# Reading the interface between a minibinder and a YbjP/YqhG protein

The target is a YbjP/YqhG family protein from Enterobacteriaceae, or possibly one domain of it. Its binding site is mostly loops, rich in acidic residues, with a few helical positions.

Target sequence: MKLLMFTSLLICTSAFATVSPTGPEAAALKFNHWYIAQLLKEKNPLTDYAGLKPYVTTGTIAALKKSNAVDPNTEDVPDSDMFIKAQDYSEDWRQIEIVSSDYDPVCMQVYVSFGTNKAHTVIDCMVQEGGAWKVQSVARQDILPNISLK

Starting minibinder, 83 residues: GENEKMSERAVRKVLFRLSLMRIPKKYIDKIIDAYKEKGELTFKEMKDLVINIKEEIKKEEPKFYKNRKEFLQDLIKKLEALL

Backbone model:
Amino acid sequence: MKLLMFTSLLICTSAFATVSPTGPEAAALKFNHWYIAQLLKEKNPLTDYAGLKPYVTTGTIAALKKSNAVDPNTEDVPDSDMFIKAQDYSEDWRQIEIVSSDYDPVCMQVYVSFGTNKAHTVIDCMVQEGGAWKVQSVARQDILPNISLK
Amino acid sequence: GENEKMSERAVRKVLFRLSLMRIPKKYIDKIIDAYKEKGELTFKEMKDLVINIKEEIKKEEPKFYKNRKEFLQDLIKKLEALL
């Protein structure tokens, strides 16, 4: 009588929180790098709907198109850029960092800082659309950037 | 310096910032025309052009001016700081 001992190999899968290259933080970082690069090249990303499509939800692009078509002398318009929540930017805003992220029932809130002093921070409301994380909206965290003219 | 000439790139940066903030082309063209006429602009001349544009927008498009007042004032301050 041979007793077959099944040695259960307990595979302890260490659940390290791996930062997915397709996660909301990575998506927010890629978007903001692309966006600031466009501004620094003096290309207007707010009217580049095809360029926004990989990063921004379809509904938000539709709202942006509508906002861009408004006559600002007859209707209220935003007083700042909807994605950076500022009226200006600086050369050192190419330095972009993810500060943190927090779950919210509406979206993943990703805190993004710009500049070497982290003087400007926004909150990207990230949602999944078609299996990709995309920007739905952006909120301001209040520190104004300096304009560089040199 | 008050007489320091702007590089072509510095002029284009100002024009791009105005365009990005949806300043109507007719005002932006006043800067372009001044630059083309003289072949150069100083930082003081640019500041004075932006001041004049701000006052024209305030008079002609007051609702739009309300939404752009702080932007135009900040741009003027930054140009002033370079004098």

The site spans target L39 and E42 to N44, much of the stretch from S67 to D81, and Q87 to E91. The binder faces it with helices 1 and 4 and nearby loops. All structures and binding effects here are computed, not measured. Each mutant makes substitutions in the baseline, the best binder so far, and is compared with it.

## 1. K78F

What does K78F do in binder helix 4?

Predicted affinity decreases sharply. Binder K78 only grazes target D88, yet the mutant cannot be placed reliably on the target. A positive charge near this acidic residue may matter more than the light contact suggests.

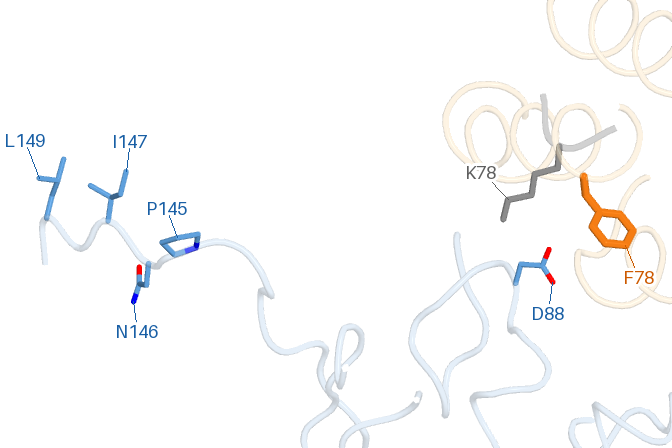
K78F is shown with the old side chain in gray, the new one in orange, and target residues, including D88, P145 and I147, in blue. Each close-up shows one of several predicted models, with close polar atoms joined by dashes; the discussion ignores those that don't recur across predictions.

## 2. K13Y/F64L

How does K13Y/F64L compare with the starting design?

It scores far below it, with no dependable binding arrangement. Binder K13, in helix 1, brushes target E42 and E91, while binder F64, in helix 4, rests on target P72. Aromatic rings pack well against proline, so leucine may fit less well, but the bulky tyrosine could equally be responsible.

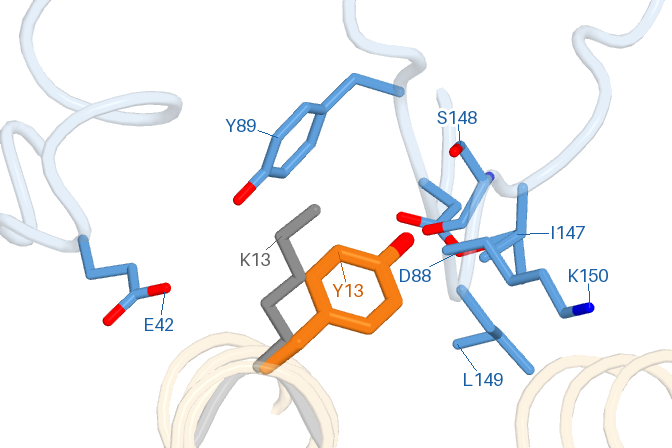
K13Y is overlaid on the earlier design's pose, near target E42, D88 and Y89.

## 3. K13A/E70R

What follows from pairing K13A with E70R?

The pair is predicted to improve binding and becomes the baseline. Binder A13 keeps a faint contact with target E42, and binder R70 in helix 4 skims target Q87, as the glutamate does. Binder F16 gains packing against target Y89. Alanine may leave room for this, and arginine may suit the acidic surface, but neither substitution is tested alone.

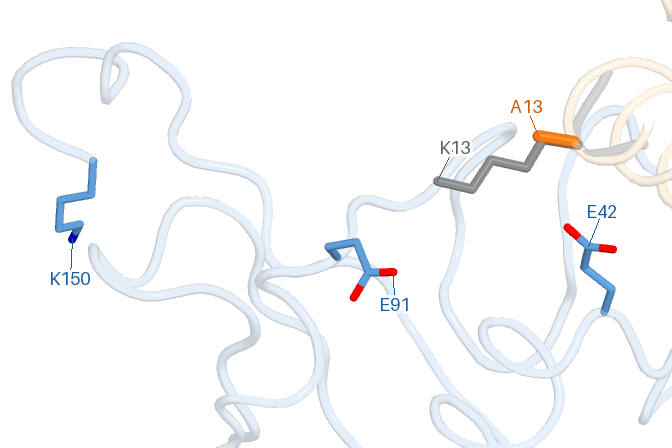
K13A appears with target E42, E91 and K150.

## 4. F16V/R68D

Which way does F16V/R68D move predicted affinity?

It decreases steeply, and no convincing complex emerges. In the baseline, binder F16 in helix 1 nestles against target L39, E42, K43, N44 and Y89, and binder R68 in helix 4 hydrogen-bonds to the backbone of target P78. Valine probably fills less of that surface, while aspartate cannot donate that bond. Either loss could account for the result.

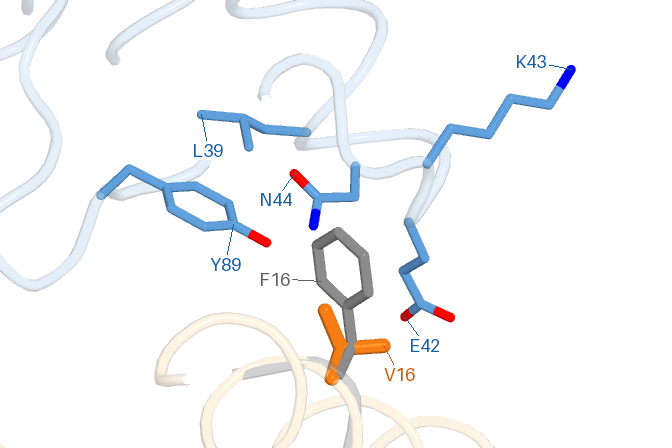
F16V is laid onto the earlier pose among target L39, E42, K43, N44 and Y89.

## 5. D74N

What happens when D74N turns an acid in helix 4 into an amide?

Predicted affinity increases, and D74N is carried forward. Neither side chain makes a lasting contact with the target, so contacts do not explain the gain. Removing a negative charge may ease repulsion from the acidic site.

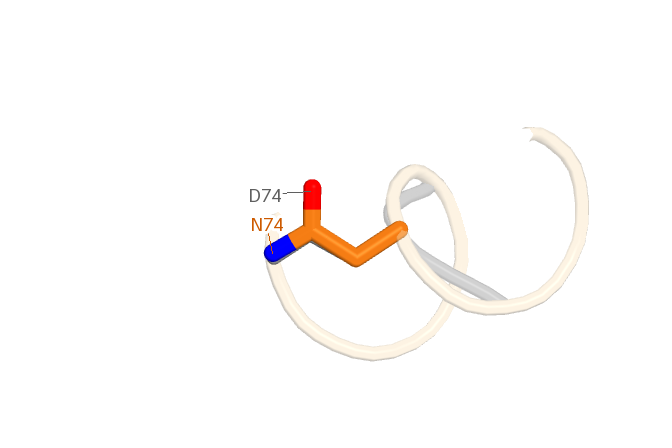
D74N is shown with no target residue close enough to draw.

## 6. M21F/R68Y

How does the binder fare with the aromatic substitutions M21F/R68Y?

It scores about level with the baseline, which stays. In helix 1, binder F21 lies against target Q87 just as methionine does. Binder Y68 trades arginine's bond to target P78 for packing on target P72, V77 and D79. Binder N67 gains hydrogen bonds to the target backbone at P72 and E75, while binder F71 loses its backbone bond to target Q87. Gains and losses may cancel.

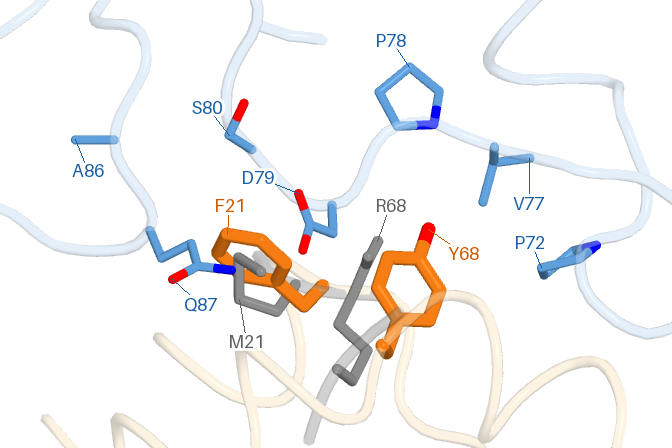
R68Y and M21F are drawn with target P72, V77, P78, D79 and Q87.

## 7. L20T/R22W

What is the effect of L20T/R22W?

The mutant is a much poorer predicted binder, and its placement is uncertain. Binder L20 in helix 1 sits against target L39 and N44, and binder loop residue R22 hydrogen-bonds to the backbone of target S67, N68 and V70. Threonine offers less nonpolar surface, and tryptophan lacks arginine's fan of hydrogen-bond donors, so both may contribute.

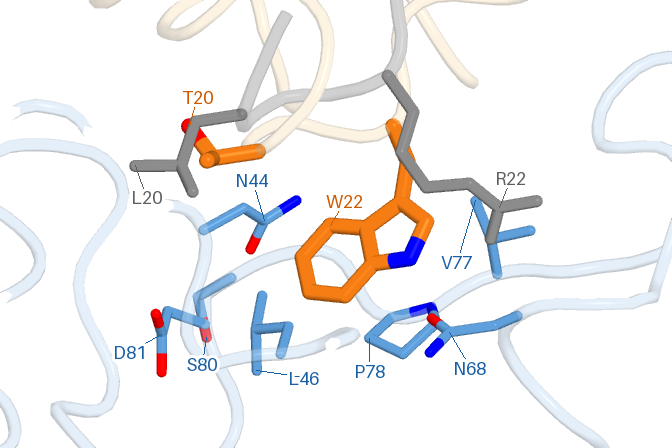
R22W and L20T appear with target N44, L46, N68 and V77.

## 8. F16I/L20F

Where does F16I/L20F, which moves an aromatic ring along helix 1, rank?

It scores far below the baseline and yields no trustworthy complex. Binder F16 and L20 share the surface around target L39 and N44. Both replacements remain hydrophobic, which suggests that shape matters at one or both positions.

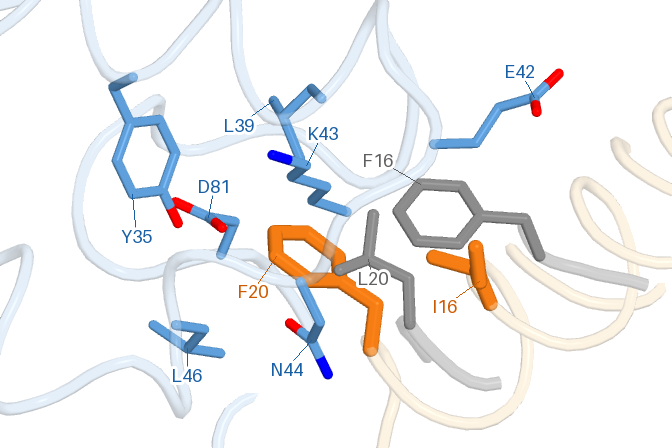
L20F and F16I are shown with target Y35, L39, E42, K43 and N44.

## 9. R22I/R70Y

What comes of replacing two arginines in R22I/R70Y?

This is predicted to impair binding severely, leaving the bound arrangement unresolved. Isoleucine's side chain cannot make the bonds that binder R22 forms with the target backbone. Binder R70 only skims target Q87, but each substitution removes a positive charge, which may weaken attraction to the site.

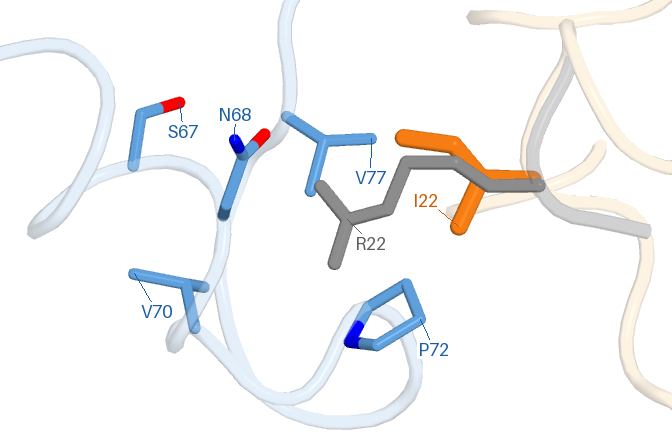
R22I is drawn beside target S67, N68, V70, P72 and V77.

## 10. F16K/R70T

How does predicted binding respond to F16K/R70T?

Predicted affinity decreases greatly, and the mutant has no reliable placement. Lysine could in principle pair with target E42, but it lacks the broad ring that binder F16 sets against target L39 and Y89. Losing the charge of binder R70 may add to the cost.

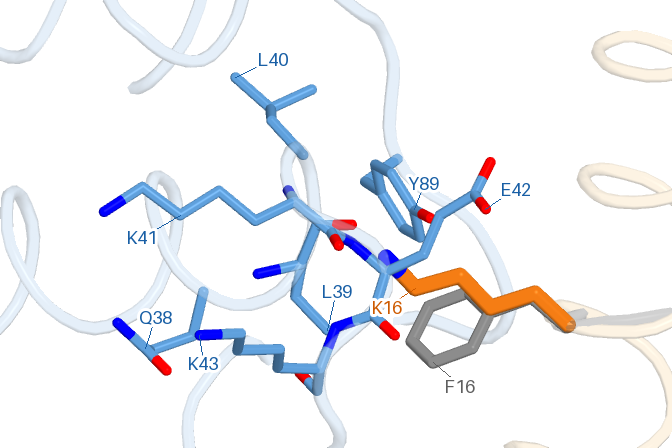
F16K is superimposed on the earlier pose near target L39, E42, K43 and Y89.

## 11. E61L/R70K

Is E61L/R70K a better, poorer or similar predicted binder?

It is a far poorer one, without a credible modelled complex. Binder loop residue E61 packs against target N73 in the baseline and forms a hydrogen bond with it, which a leucine side chain cannot do. R70K keeps its charge near target Q87 and looks the milder change, though this mutant cannot separate the two.

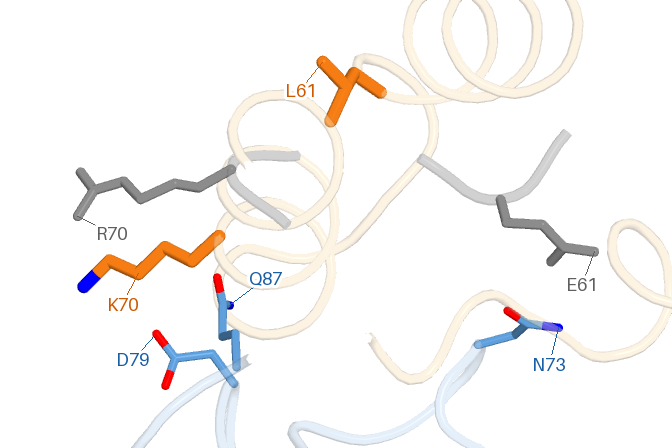
R70K and E61L are overlaid on the earlier pose with target N73, D79 and Q87.

## 12. R12N

What does R12N do in helix 1?

Predicted affinity is essentially unchanged, and the baseline keeps R12. The salt bridge to target E42 dwindles to a glancing contact, and binder K63 loses its packing on target E75. The bridge apparently adds little, as is common where water competes for charged groups.

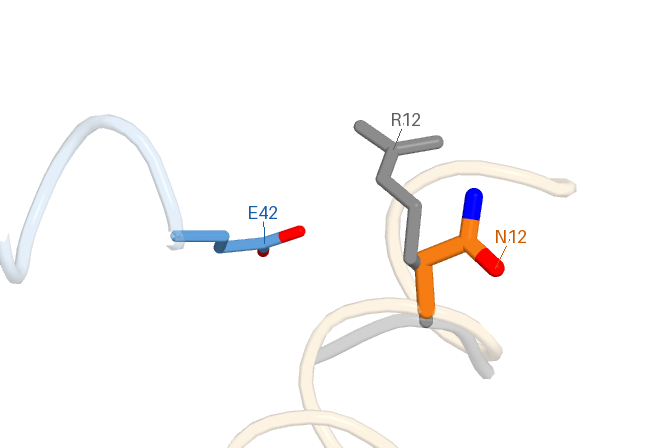
R12N is shown beside target E42.

## 13. F71R

What happens when F71R replaces a ring in helix 4 with a charged side chain?

The substitution is predicted to boost binding and joins the baseline. Binder F71 meets target Q87 through packing and a backbone hydrogen bond. Arginine keeps the packing, extends it to target D79 and S80, forms a salt bridge with D79 and hydrogen-bonds to the S80 backbone. Binder N67 also gains bonds to the target backbone at P72 and E75. This polar fit seems to outweigh the losses, which include the contact of binder M21 with target Q87 and the bond from binder R22 to target S67.

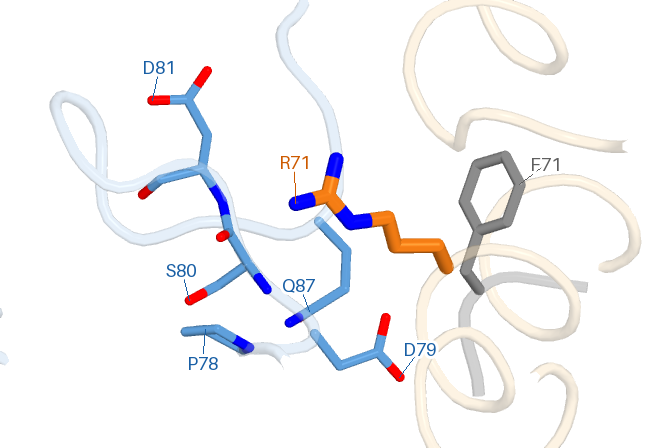
F71R appears with target P78, D79, S80, D81 and Q87.

## 14. A13H

How does A13H in helix 1 compare with this baseline?

It scores far below it. Binder A13 hardly meets target E42, whereas histidine hydrogen-bonds to target D88 and leans on target Y89, and further polar contacts appear along helix 4. However, binder R17 loses both its packing on target Y89 and its bond to that residue's backbone. Histidine may displace a more valuable neighbor, so new contacts need not mean a gain.

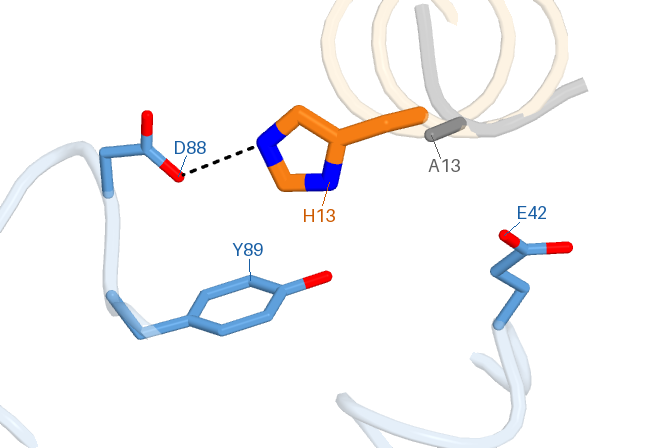
A13H is drawn with target E42, D88 and Y89.

## 15. F16R/R68N

What results from F16R/R68N?

The pair is predicted to diminish binding drastically, and no well-defined complex forms. Arginine may be a poor substitute for the binder's ring against target L39 and Y89, and asparagine may be too short to reach the backbone of target P78. Every mutant that replaces binder F16 fares badly, although each carries a second substitution.

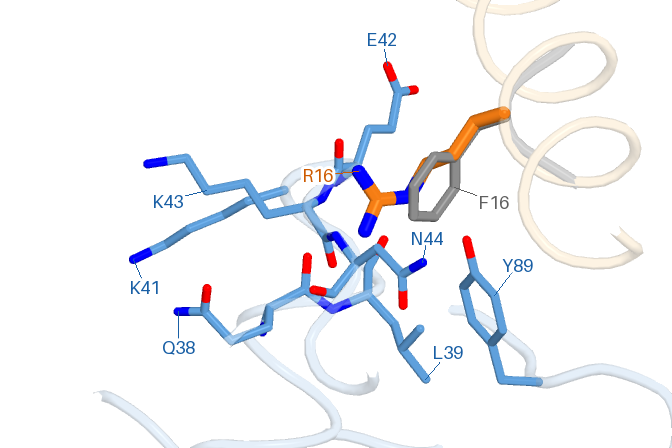
F16R is laid onto the earlier pose among target L39, E42, K43, N44 and Y89.

## 16. R70K

What does R70K do on its own?

It scores on a par with the baseline, so R70 stays. Lysine retains the backbone hydrogen bond with target D79 and the packing on target Q87, and also rests against D79. Either positive side chain seems to serve. This points toward E61L as the problem in mutant 11, though the baseline there is different.

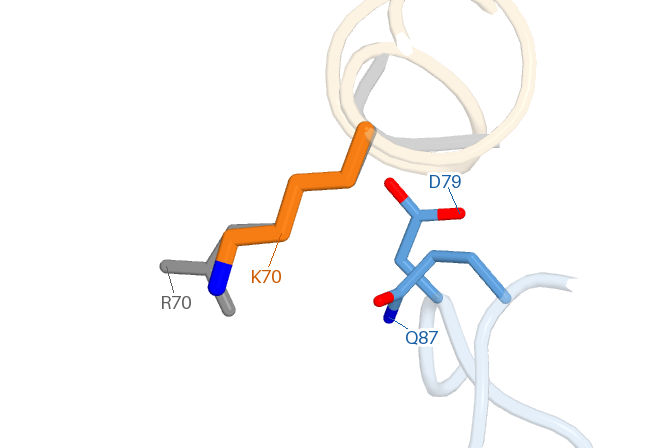
R70K is shown with target D79 and Q87.

## 17. N67R

How does N67R in helix 4 affect the prediction?

Predicted affinity decreases markedly. Binder N67 hydrogen-bonds to the backbone of target P72, E75 and V77. Arginine keeps the V77 bond and adds a salt bridge to target D76, but gives up the others, and binder K63 loses its packing on target N73, T74 and E75. The compact amide probably fits this loop in a way that a longer side chain cannot, even with a complementary charge.

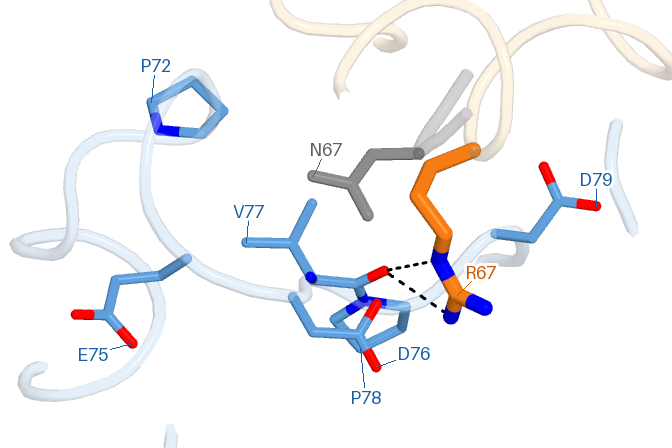
N67R appears with target P72, E75, D76 and V77.

## The best design and what the target favors

The best design carries K13A/E70R/F71R/D74N. It scores far above the start, and its interface is predicted with confidence.

Final sequence: GENEKMSERAVRAVLFRLSLMRIPKKYIDKIIDAYKEKGELTFKEMKDLVINIKEEIKKEEPKFYKNRKRRLQNLIKKLEALL

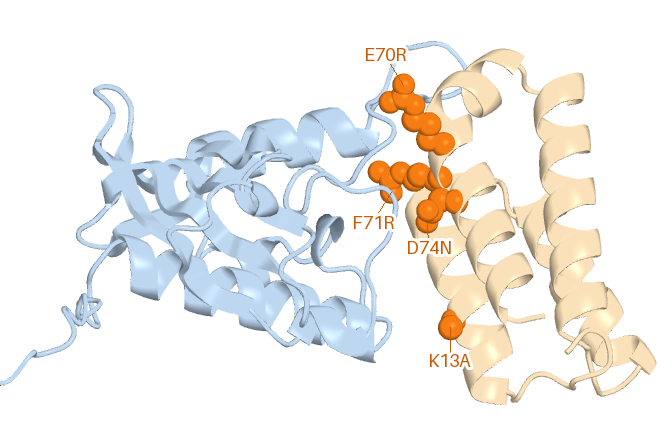
The whole final complex shows the target in pale blue and the binder in pale orange, with side chains that differ from the start as orange spheres.

On binder helix 1, the predictions favor aromatic F16 and aliphatic L20 against the target patch around L39 and N44. They also favor a small residue at binder position 13, which may leave binder R17 free to engage target D88 and Y89. In the following loop, binder R22 supplies hydrogen bonds to the target backbone. The evidence for binder positions 16, 20 and 22 comes from paired substitutions.

On helix 4, the predictions favor polar side chains matched to the acidic loops: a short amide at binder position 67 for the target backbone, arginine at 71 for target D79 and S80, and lysine at 78 for target D88. Binder position 70 takes arginine or lysine, and 74 prefers a neutral amide to an acid. The predictions argue against rings at binder positions 13 and 78, against disturbing the hydrophobic pair on helix 1, and against adding positive charge at the expense of the backbone bonds made by binder N67.